# Fitting an antibody to the strands and loops of a cupin

The surface this antibody covers is part strand and part loop. The target is a cupin domain-containing protein from a Betaproteobacteria bacterium, and its strands present a hydrophobic patch of phenylalanine and leucine. The neighbouring loops add a tryptophan and a short run of arginine, aspartate, proline and lysine.

Target sequence: MEAVKDASHLYEVERRATHAERPGFRINEIQISSNQKVPWHYHNNVQDTFYVLRGTIRIFLRDPKEEVRLGPGETFSVRPKRSHLVVNGGDTSATFLVLQGIGEYDFVPLT

The binder is an antibody Fv, with these starting heavy and light variable domains: VH: QITLKESGPTLVKPTQTLTLTCTFSGFSFTDVLEMISWIRQPPGKALEWLALIFSDDEKRNNPSLKSRLTVTKDTSKNQVVLTMTNMDPVDTATYYCARGGIFSGFAYWGQGTLVTVSS VL: DIQMTQSPSSLSTSVGDRVTITCRASQGISKDLAWYQQKPGKAPKLLIYEASKLQSGVASRFSGSGSGTDFTFTISSLQPEDVATYFCQQDKYLPFTFGQGTKLEIK

Backbone model:
Amino acid sequence: MEAVKDASHLYEVERRATHAERPGFRINEIQISSNQKVPWHYHNNVQDTFYVLRGTIRIFLRDPKEEVRLGPGETFSVRPKRSHLVVNGGDTSATFLVLQGIGEYDFVPLT
Amino acid sequence: QITLKESGPTLVKPTQTLTLTCTFSGFSFTDVLEMISWIRQPPGKALEWLALIFSDDEKRNNPSLKSRLTVTKDTSKNQVVLTMTNMDPVDTATYYCARGGIFSGFAYWGQGTLVTVSS
Amino acid sequence: DIQMTQSPSSLSTSVGDRVTITCRASQGISKDLAWYQQKPGKAPKLLIYEASKLQSGVASRFSGSGSGTDFTFTISSLQPEDVATYFCQQDKYLPFTFGQGTKLEIK
Repeated sequence: MEAVKDASHLYEVERRATHAERPGFRINEIQISSNQKVPWHYHNNVQDTFYVLRGTIRIFLRDPKEEVRLGPGETFSVRPKRSHLVVNGGDTSATFLVLQGIGEYDFVPLT
Repeated sequence: QITLKESGPTLVKPTQTLTLTCTFSGFSFTDVLEMISWIRQPPGKALEWLALIFSDDEKRNNPSLKSRLTVTKDTSKNQVVLTMTNMDPVDTATYYCARGGIFSGFAYWGQGTLVTVSS
Repeated sequence: DIQMTQSPSSLSTSVGDRVTITCRASQGISKDLAWYQQKPGKAPKLLIYEASKLQSGVASRFSGSGSGTDFTFTISSLQPEDVATYFCQQDKYLPFTFGQGTKLEIK
């Protein structure tokens, strides 16, 4: 799959906001419904750090497999090139930050 | 009811290419955690995992056979297809397709098809 | 590749006995281990996944335990229908690998 620099058209969310963006670093806020997800993907250069603000999320990873559940105030980091999937962990909207860096952002969708 | 069934030739000659089709029913292969694997068992020997395909079309091959294996899917036909090149008598085995999840075992297996490779 | 070594390779025991089979991985696999039953001419049947979780529809006399490298599969009270080959499988790292099997018979 071809890497993209802007993934906003690749999946639907309830709300998205950018809090910071500089060369090599950005902070996005994402809100997903119980039925929305960030599809399987990886980043070539940036580490993702997830910080949950409200609700819960579940993060599934490959190679090797791992599952992480995060509630408010909890964090988890995904190294570059590691495929991951983010789903809502509950029945209400989940809101989380994605802190991305240090490195050039891309998004490599797996479908 | 979830089912899988392997189909294809039961006898191939050395150097030929084997093509096996796994036809499944009772699920649409759209769950983001699902995978379908090809697994073989030589007579009287241990099972060997060959390849898998995820519902998102990502694929993994056993490195010992990597260049010989191609796995594809056609979800409109409920099929997963294995192609294995340059068959040899040591590849004689029962070939299975199996459905599982990344965090569960392979709970659903086809009945298997014996493929004999001989002159 | 991760080698999966089972012990014993065969076992003959009586109805009602407790059966224990072990599986050792050549490196750590957390709890990412499954146990299967296979009868002659049949496909494998999943019994246990994630080392200790019982698959739906599987009798409660089957159980599993362990993590890391050492795993145990137990039949608490052997029944006549449990005559089969049992094997473990790791699914933490690719390629997925299987144990060689333990053939279980009744005396």

All structures and binding effects described here are computer predictions, not measurements. Residues are numbered sequentially along each chain, not by an antibody scheme. Each variant is made from the running best, initially the starting design, and its mutations carry forward only if it is superior.

## Around target K65 and R62

The first variant, light-chain D32->N, is inferior to the starting design by the score. This aspartate in CDR-L1 lies against target K65 and forms a salt bridge with it. Asparagine has nearly the same shape but no charge. The variant yields no reliable pose, so its contacts are unknown, but the missing charge is a likely cause.

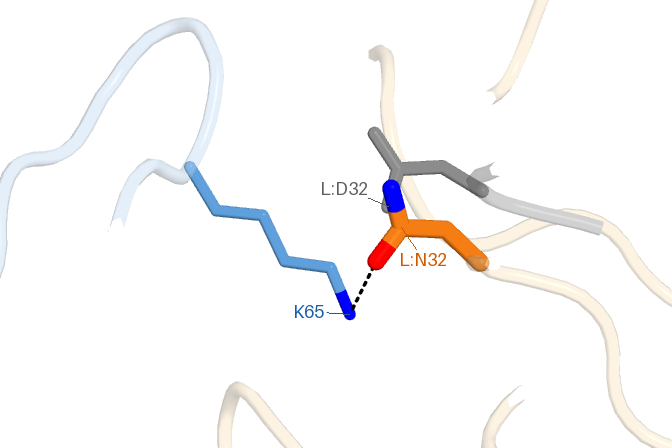
Light-chain D32->N beside target K65, with the old side chain in gray, the new one in orange and the target's residues in blue. Here and below, any dashes link polar atoms that lie close in one sampled model; the description keeps to bonds found in a majority of the models.

Heavy-chain F54->D comes out about level and is not kept. In CDR-H2, the phenylalanine rests against target R62, whereas aspartate forms a salt bridge with it and a hydrogen bond to target W40. Among other rearrangements, however, heavy-chain D56 loses its own bridge to that arginine, and heavy-chain V32 loses its backbone hydrogen bond to the tryptophan. The gains and losses appear to cancel.

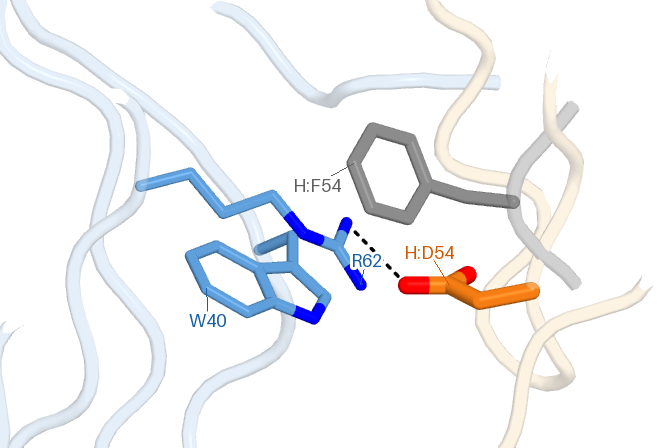
Heavy-chain F54->D with target W40 and R62.

## Target F60 and the adjoining loop

With heavy-chain L33->I, the design is inferior by the score. This CDR-H1 leucine sits against target F60 on a strand, and with isoleucine the complex cannot be placed with confidence. The two side chains are equal in size, but isoleucine branches closer to the backbone, which may spoil the fit against the ring.

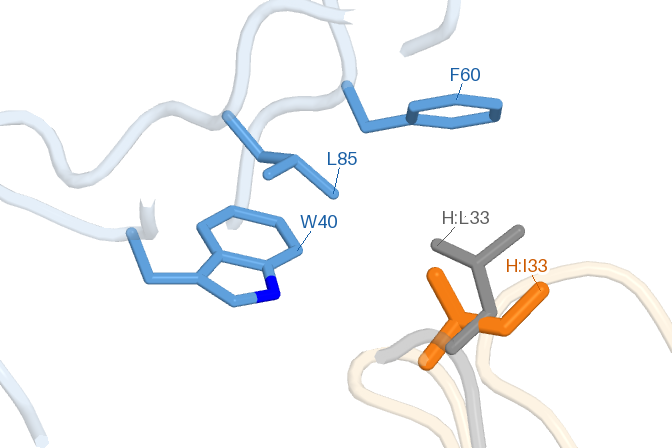
Heavy-chain L33->I with target W40, F60 and L85.

The pair heavy-chain D56->I + F103->Q is far inferior. Heavy-chain D56 bridges to target R62 and touches T111, while F103 in CDR-H3 lies across target F60, K65, E66 and E67. The variant gives up both a charge and a hydrophobic ring, and no dependable pose emerges. Either mutation, or both, could be responsible.

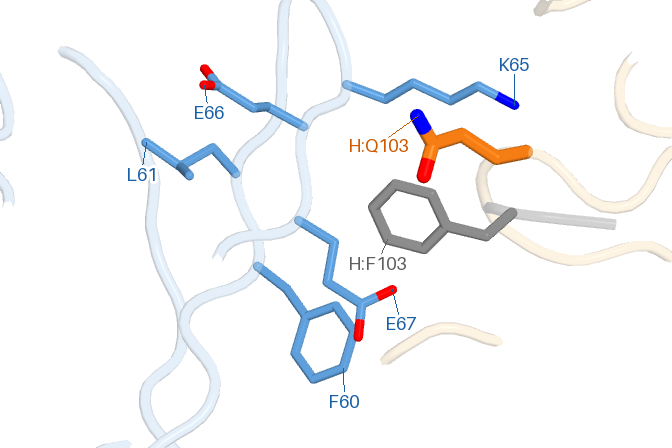
Heavy-chain F103->Q, laid onto the earlier design's pose, with target F60, L61, K65, E66 and E67.

Heavy-chain F54->Y + light-chain L94->I is superior by the score and becomes the running best. Tyrosine leans on target R62 as phenylalanine does, and the CDR-L3 isoleucine, like leucine, only grazes target D63. The new contacts lie elsewhere: heavy-chain I102 meets target W40, and light-chain K92 hydrogen-bonds to the backbone of target K65. The loops may be settling more favorably, though neither mutation can be credited alone.

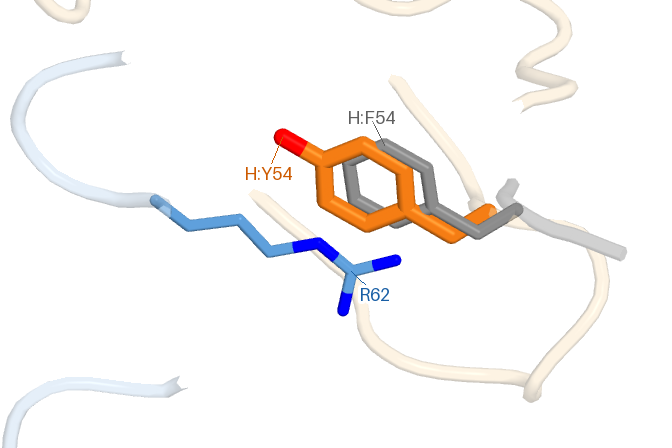
Heavy-chain F54->Y with target R62.

Heavy-chain F103->W leaves the score essentially unchanged, so phenylalanine stays. The larger ring covers the same target residues, F60, K65, E66 and E67. Elsewhere, heavy-chain E58 gains a hydrogen bond to target S83, and heavy-chain R60 no longer sits close to the like-charged target R62. These changes look helpful, but they bring no net benefit.

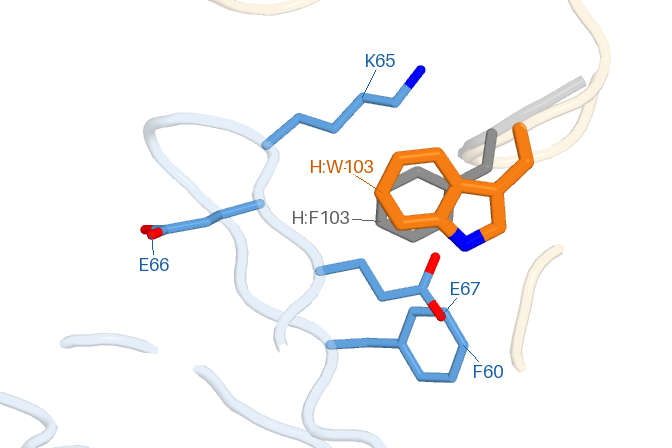
Heavy-chain F103->W with target F60, K65, E66 and E67.

## The heavy-chain loops and target R62 and D63

By the score, heavy-chain R60->H is inferior to the running best. This CDR-H2 arginine has mixed surroundings, forming a salt bridge with target D63 while lying near the positive target R62. Histidine, shorter and mostly neutral, avoids the like charge but merely touches the aspartate, and heavy-chain E58 loses contact with target L110. The bridge seems to be worth more than the repulsion costs.

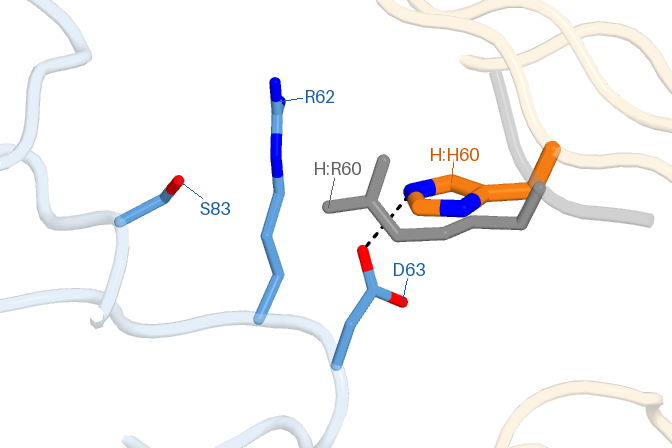
Heavy-chain R60->H with target R62, D63 and S83.

Heavy-chain E58->D is superior and carries forward. The CDR-H2 glutamate rests on target L110. Aspartate, one methylene shorter, keeps that contact and adds a salt bridge to target R62. Heavy-chain R60 also stops crowding that arginine, and light-chain D91 settles against target K65. Since both acids carry the same charge, the gain probably comes from where the carboxylate is held.

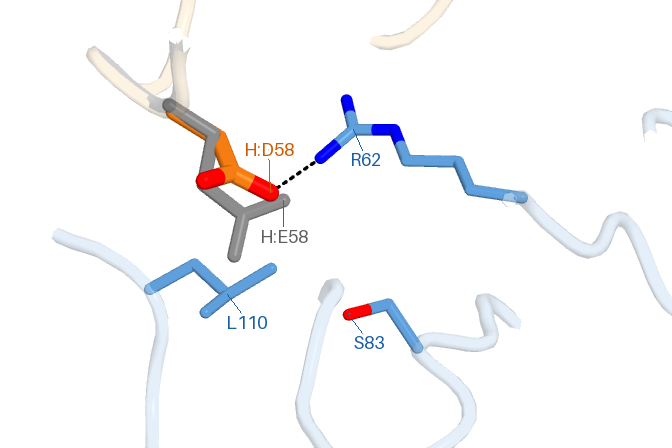
Heavy-chain E58->D with target R62, S83 and L110.

The variant heavy-chain G105->M scores on a par with the running best and is set aside. Neither residue at this CDR-H3 position makes lasting contact with the target. Heavy-chain I102 picks up target F60, but heavy-chain F103 loses target K65 and E66, and light-chain D91 fits less closely against the lysine. The added side chain appears only to redistribute the packing.

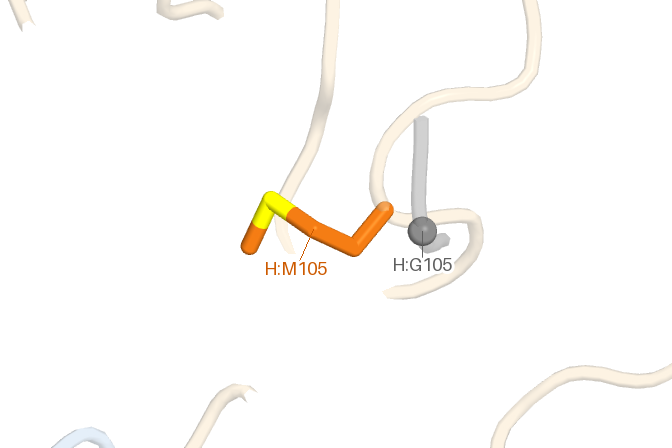
Heavy-chain G105->M, with no target residue near enough to draw.

Heavy-chain Y54->F + D58->S is far inferior by the score. Phenylalanine still lies against target R62, but serine offers that arginine only a hydrogen bond in place of a salt bridge and loses target L110. Heavy-chain R60 is again close to target R62, and light-chain D91 loses its packing against target K65. The contacts point toward the lost acid, although the tyrosine's hydroxyl disappears in the same step.

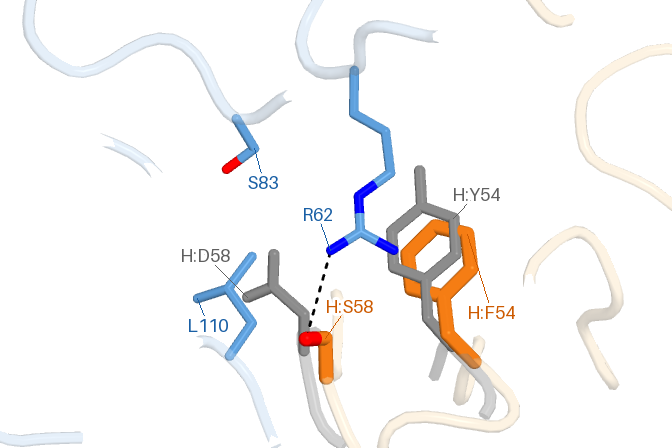
Heavy-chain Y54->F + D58->S with target R62, S83 and L110.

## The strand patch and its charged neighbours

Heavy-chain F103->L proves superior by the score, giving a new running best. Where phenylalanine spreads over target F60, K65, E66 and E67, leucine touches only F60, and the adjacent heavy-chain I102 now joins it there. A smaller hydrophobic side chain may let CDR-H3 sit more snugly on the target's ring. Brushing the charged residues nearby seems to add little, which also fits the tryptophan result.

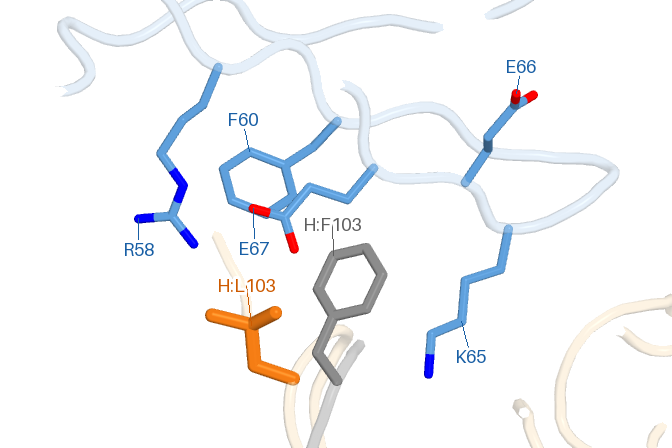
Heavy-chain F103->L with target R58, F60, K65, E66 and E67.

Heavy-chain D58->N is inferior by a wide margin. Asparagine stays against target L110 and even hydrogen-bonds to its backbone, but the salt bridge to target R62 is gone. Heavy-chain R60 once more lies near that arginine, and heavy-chain D56 loses contact with target W40. Because the size hardly changes, this single mutation is good evidence that the position needs a negative charge.

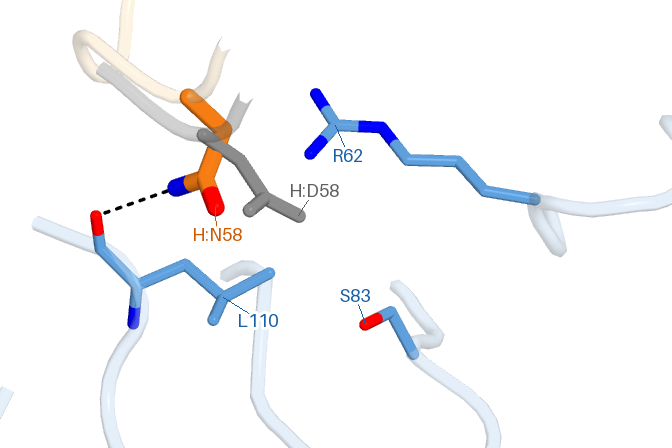
Heavy-chain D58->N with target R62, S83 and L110.

The score rates heavy-chain Y54->I + light-chain D32->S far inferior. The pair removes the aromatic ring lying on target R62 and one of the acids bridging to target K65. A flat ring suits arginine's flat, positive end, and serine cannot balance lysine's charge, so both losses are plausible causes. There is no trustworthy pose, and their effects cannot be separated.

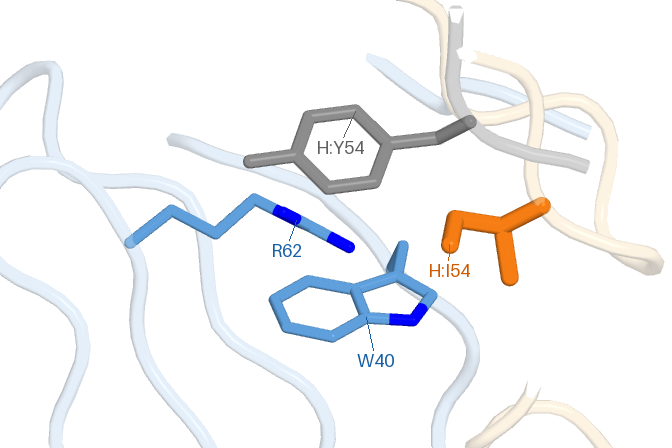
Heavy-chain Y54->I with target W40 and R62.

Heavy-chain L33->V gives an inferior design. Leucine reaches target F60, whereas the shorter valine has no stable contact with the target. Heavy-chain V32 also loses target L85, and heavy-chain I102 no longer lies against target K65. Taken with the isoleucine variant, this suggests that hydrophobicity is not enough here, and that leucine's reach and branching matter.

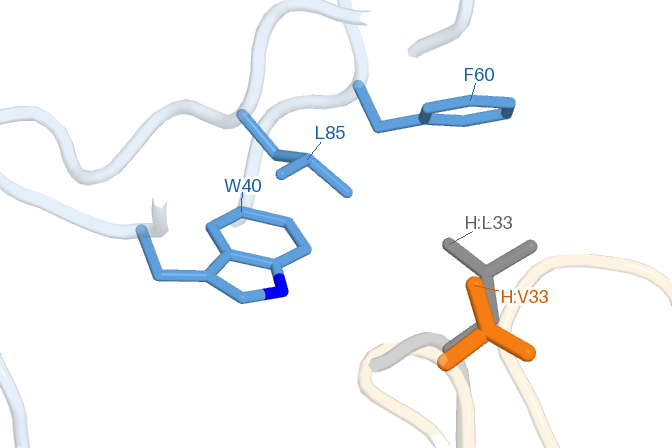
Heavy-chain L33->V with target W40, F60 and L85.

With heavy-chain R60->F, the variant is far inferior by the score. Arginine both touches target D63 and pairs with its charge, while phenylalanine finds no steady partner. The binder shifts on the target, and heavy-chain V32 parts from target L85. As with histidine, a ring seems a poor substitute for a long, positive side chain.

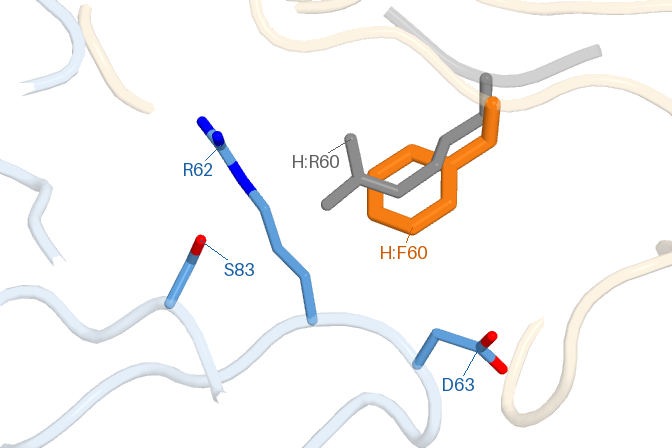
Heavy-chain R60->F with target R62, D63 and S83.

Heavy-chain D56->S is far inferior to the running best. The aspartate fits against target W40 and T111 while bridging to R62, and with the smaller, neutral serine the pose is uncertain. The lost charge pair is a likely reason. Heavy-chain F54->D also breaks this bridge, at no overall cost, but there the new aspartate supplies a replacement.

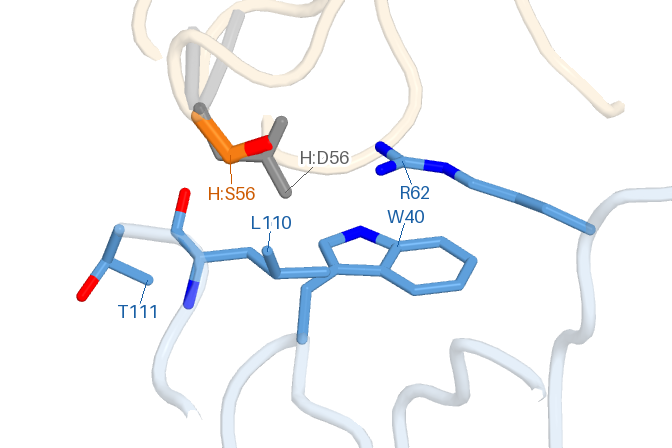
Heavy-chain D56->S with target W40, R62, L110 and T111.

## The whole interface

The best design overall carries heavy-chain F54->Y + E58->D + F103->L and light-chain L94->I. It is far superior to the start by the score, and its interface is predicted with confidence.

Final sequences: VH: QITLKESGPTLVKPTQTLTLTCTFSGFSFTDVLEMISWIRQPPGKALEWLALIYSDDDKRNNPSLKSRLTVTKDTSKNQVVLTMTNMDPVDTATYYCARGGILSGFAYWGQGTLVTVSS VL: DIQMTQSPSSLSTSVGDRVTITCRASQGISKDLAWYQQKPGKAPKLLIYEASKLQSGVASRFSGSGSGTDFTFTISSLQPEDVATYFCQQDKYIPFTFGQGTKLEIK

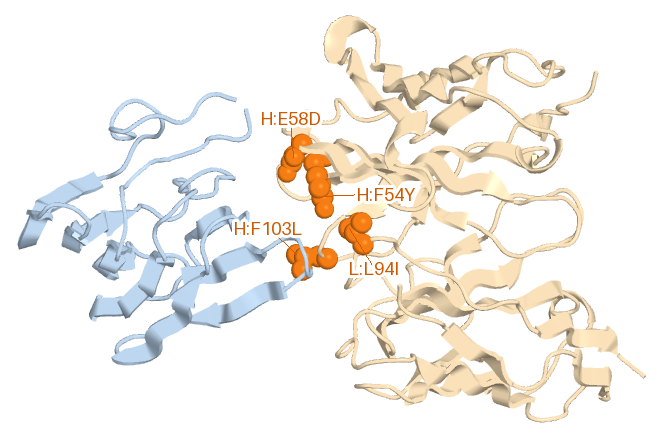
The whole final complex, with the target in pale blue, the binder in pale orange and the side chains that differ from the start as orange spheres.

The predictions favor a binder that answers each charge on the target's R62 to K65 loop. Target R62 is best served by aspartates at heavy-chain 56 and 58, with tyrosine alongside at heavy-chain 54, although that tyrosine's benefit is seen only together with light-chain I94. Target D63 calls for arginine at heavy-chain 60. Target K65 pairs with light-chain D32 and D91 and takes hydrogen bonds from heavy-chain I102 and light-chain K92.

On the hydrophobic patch, the predictions favor leucines at heavy-chain 33 and 103 against target F60, supported by heavy-chain I102 and by heavy-chain V32 on target L85. Extra bulk at heavy-chain 103 or 105 brings no predicted gain. The changes to avoid are neutral replacements for the acids at light-chain 32 and heavy-chain 56 and 58, rings in place of heavy-chain R60, and side chains that branch next to the backbone at heavy-chain 33.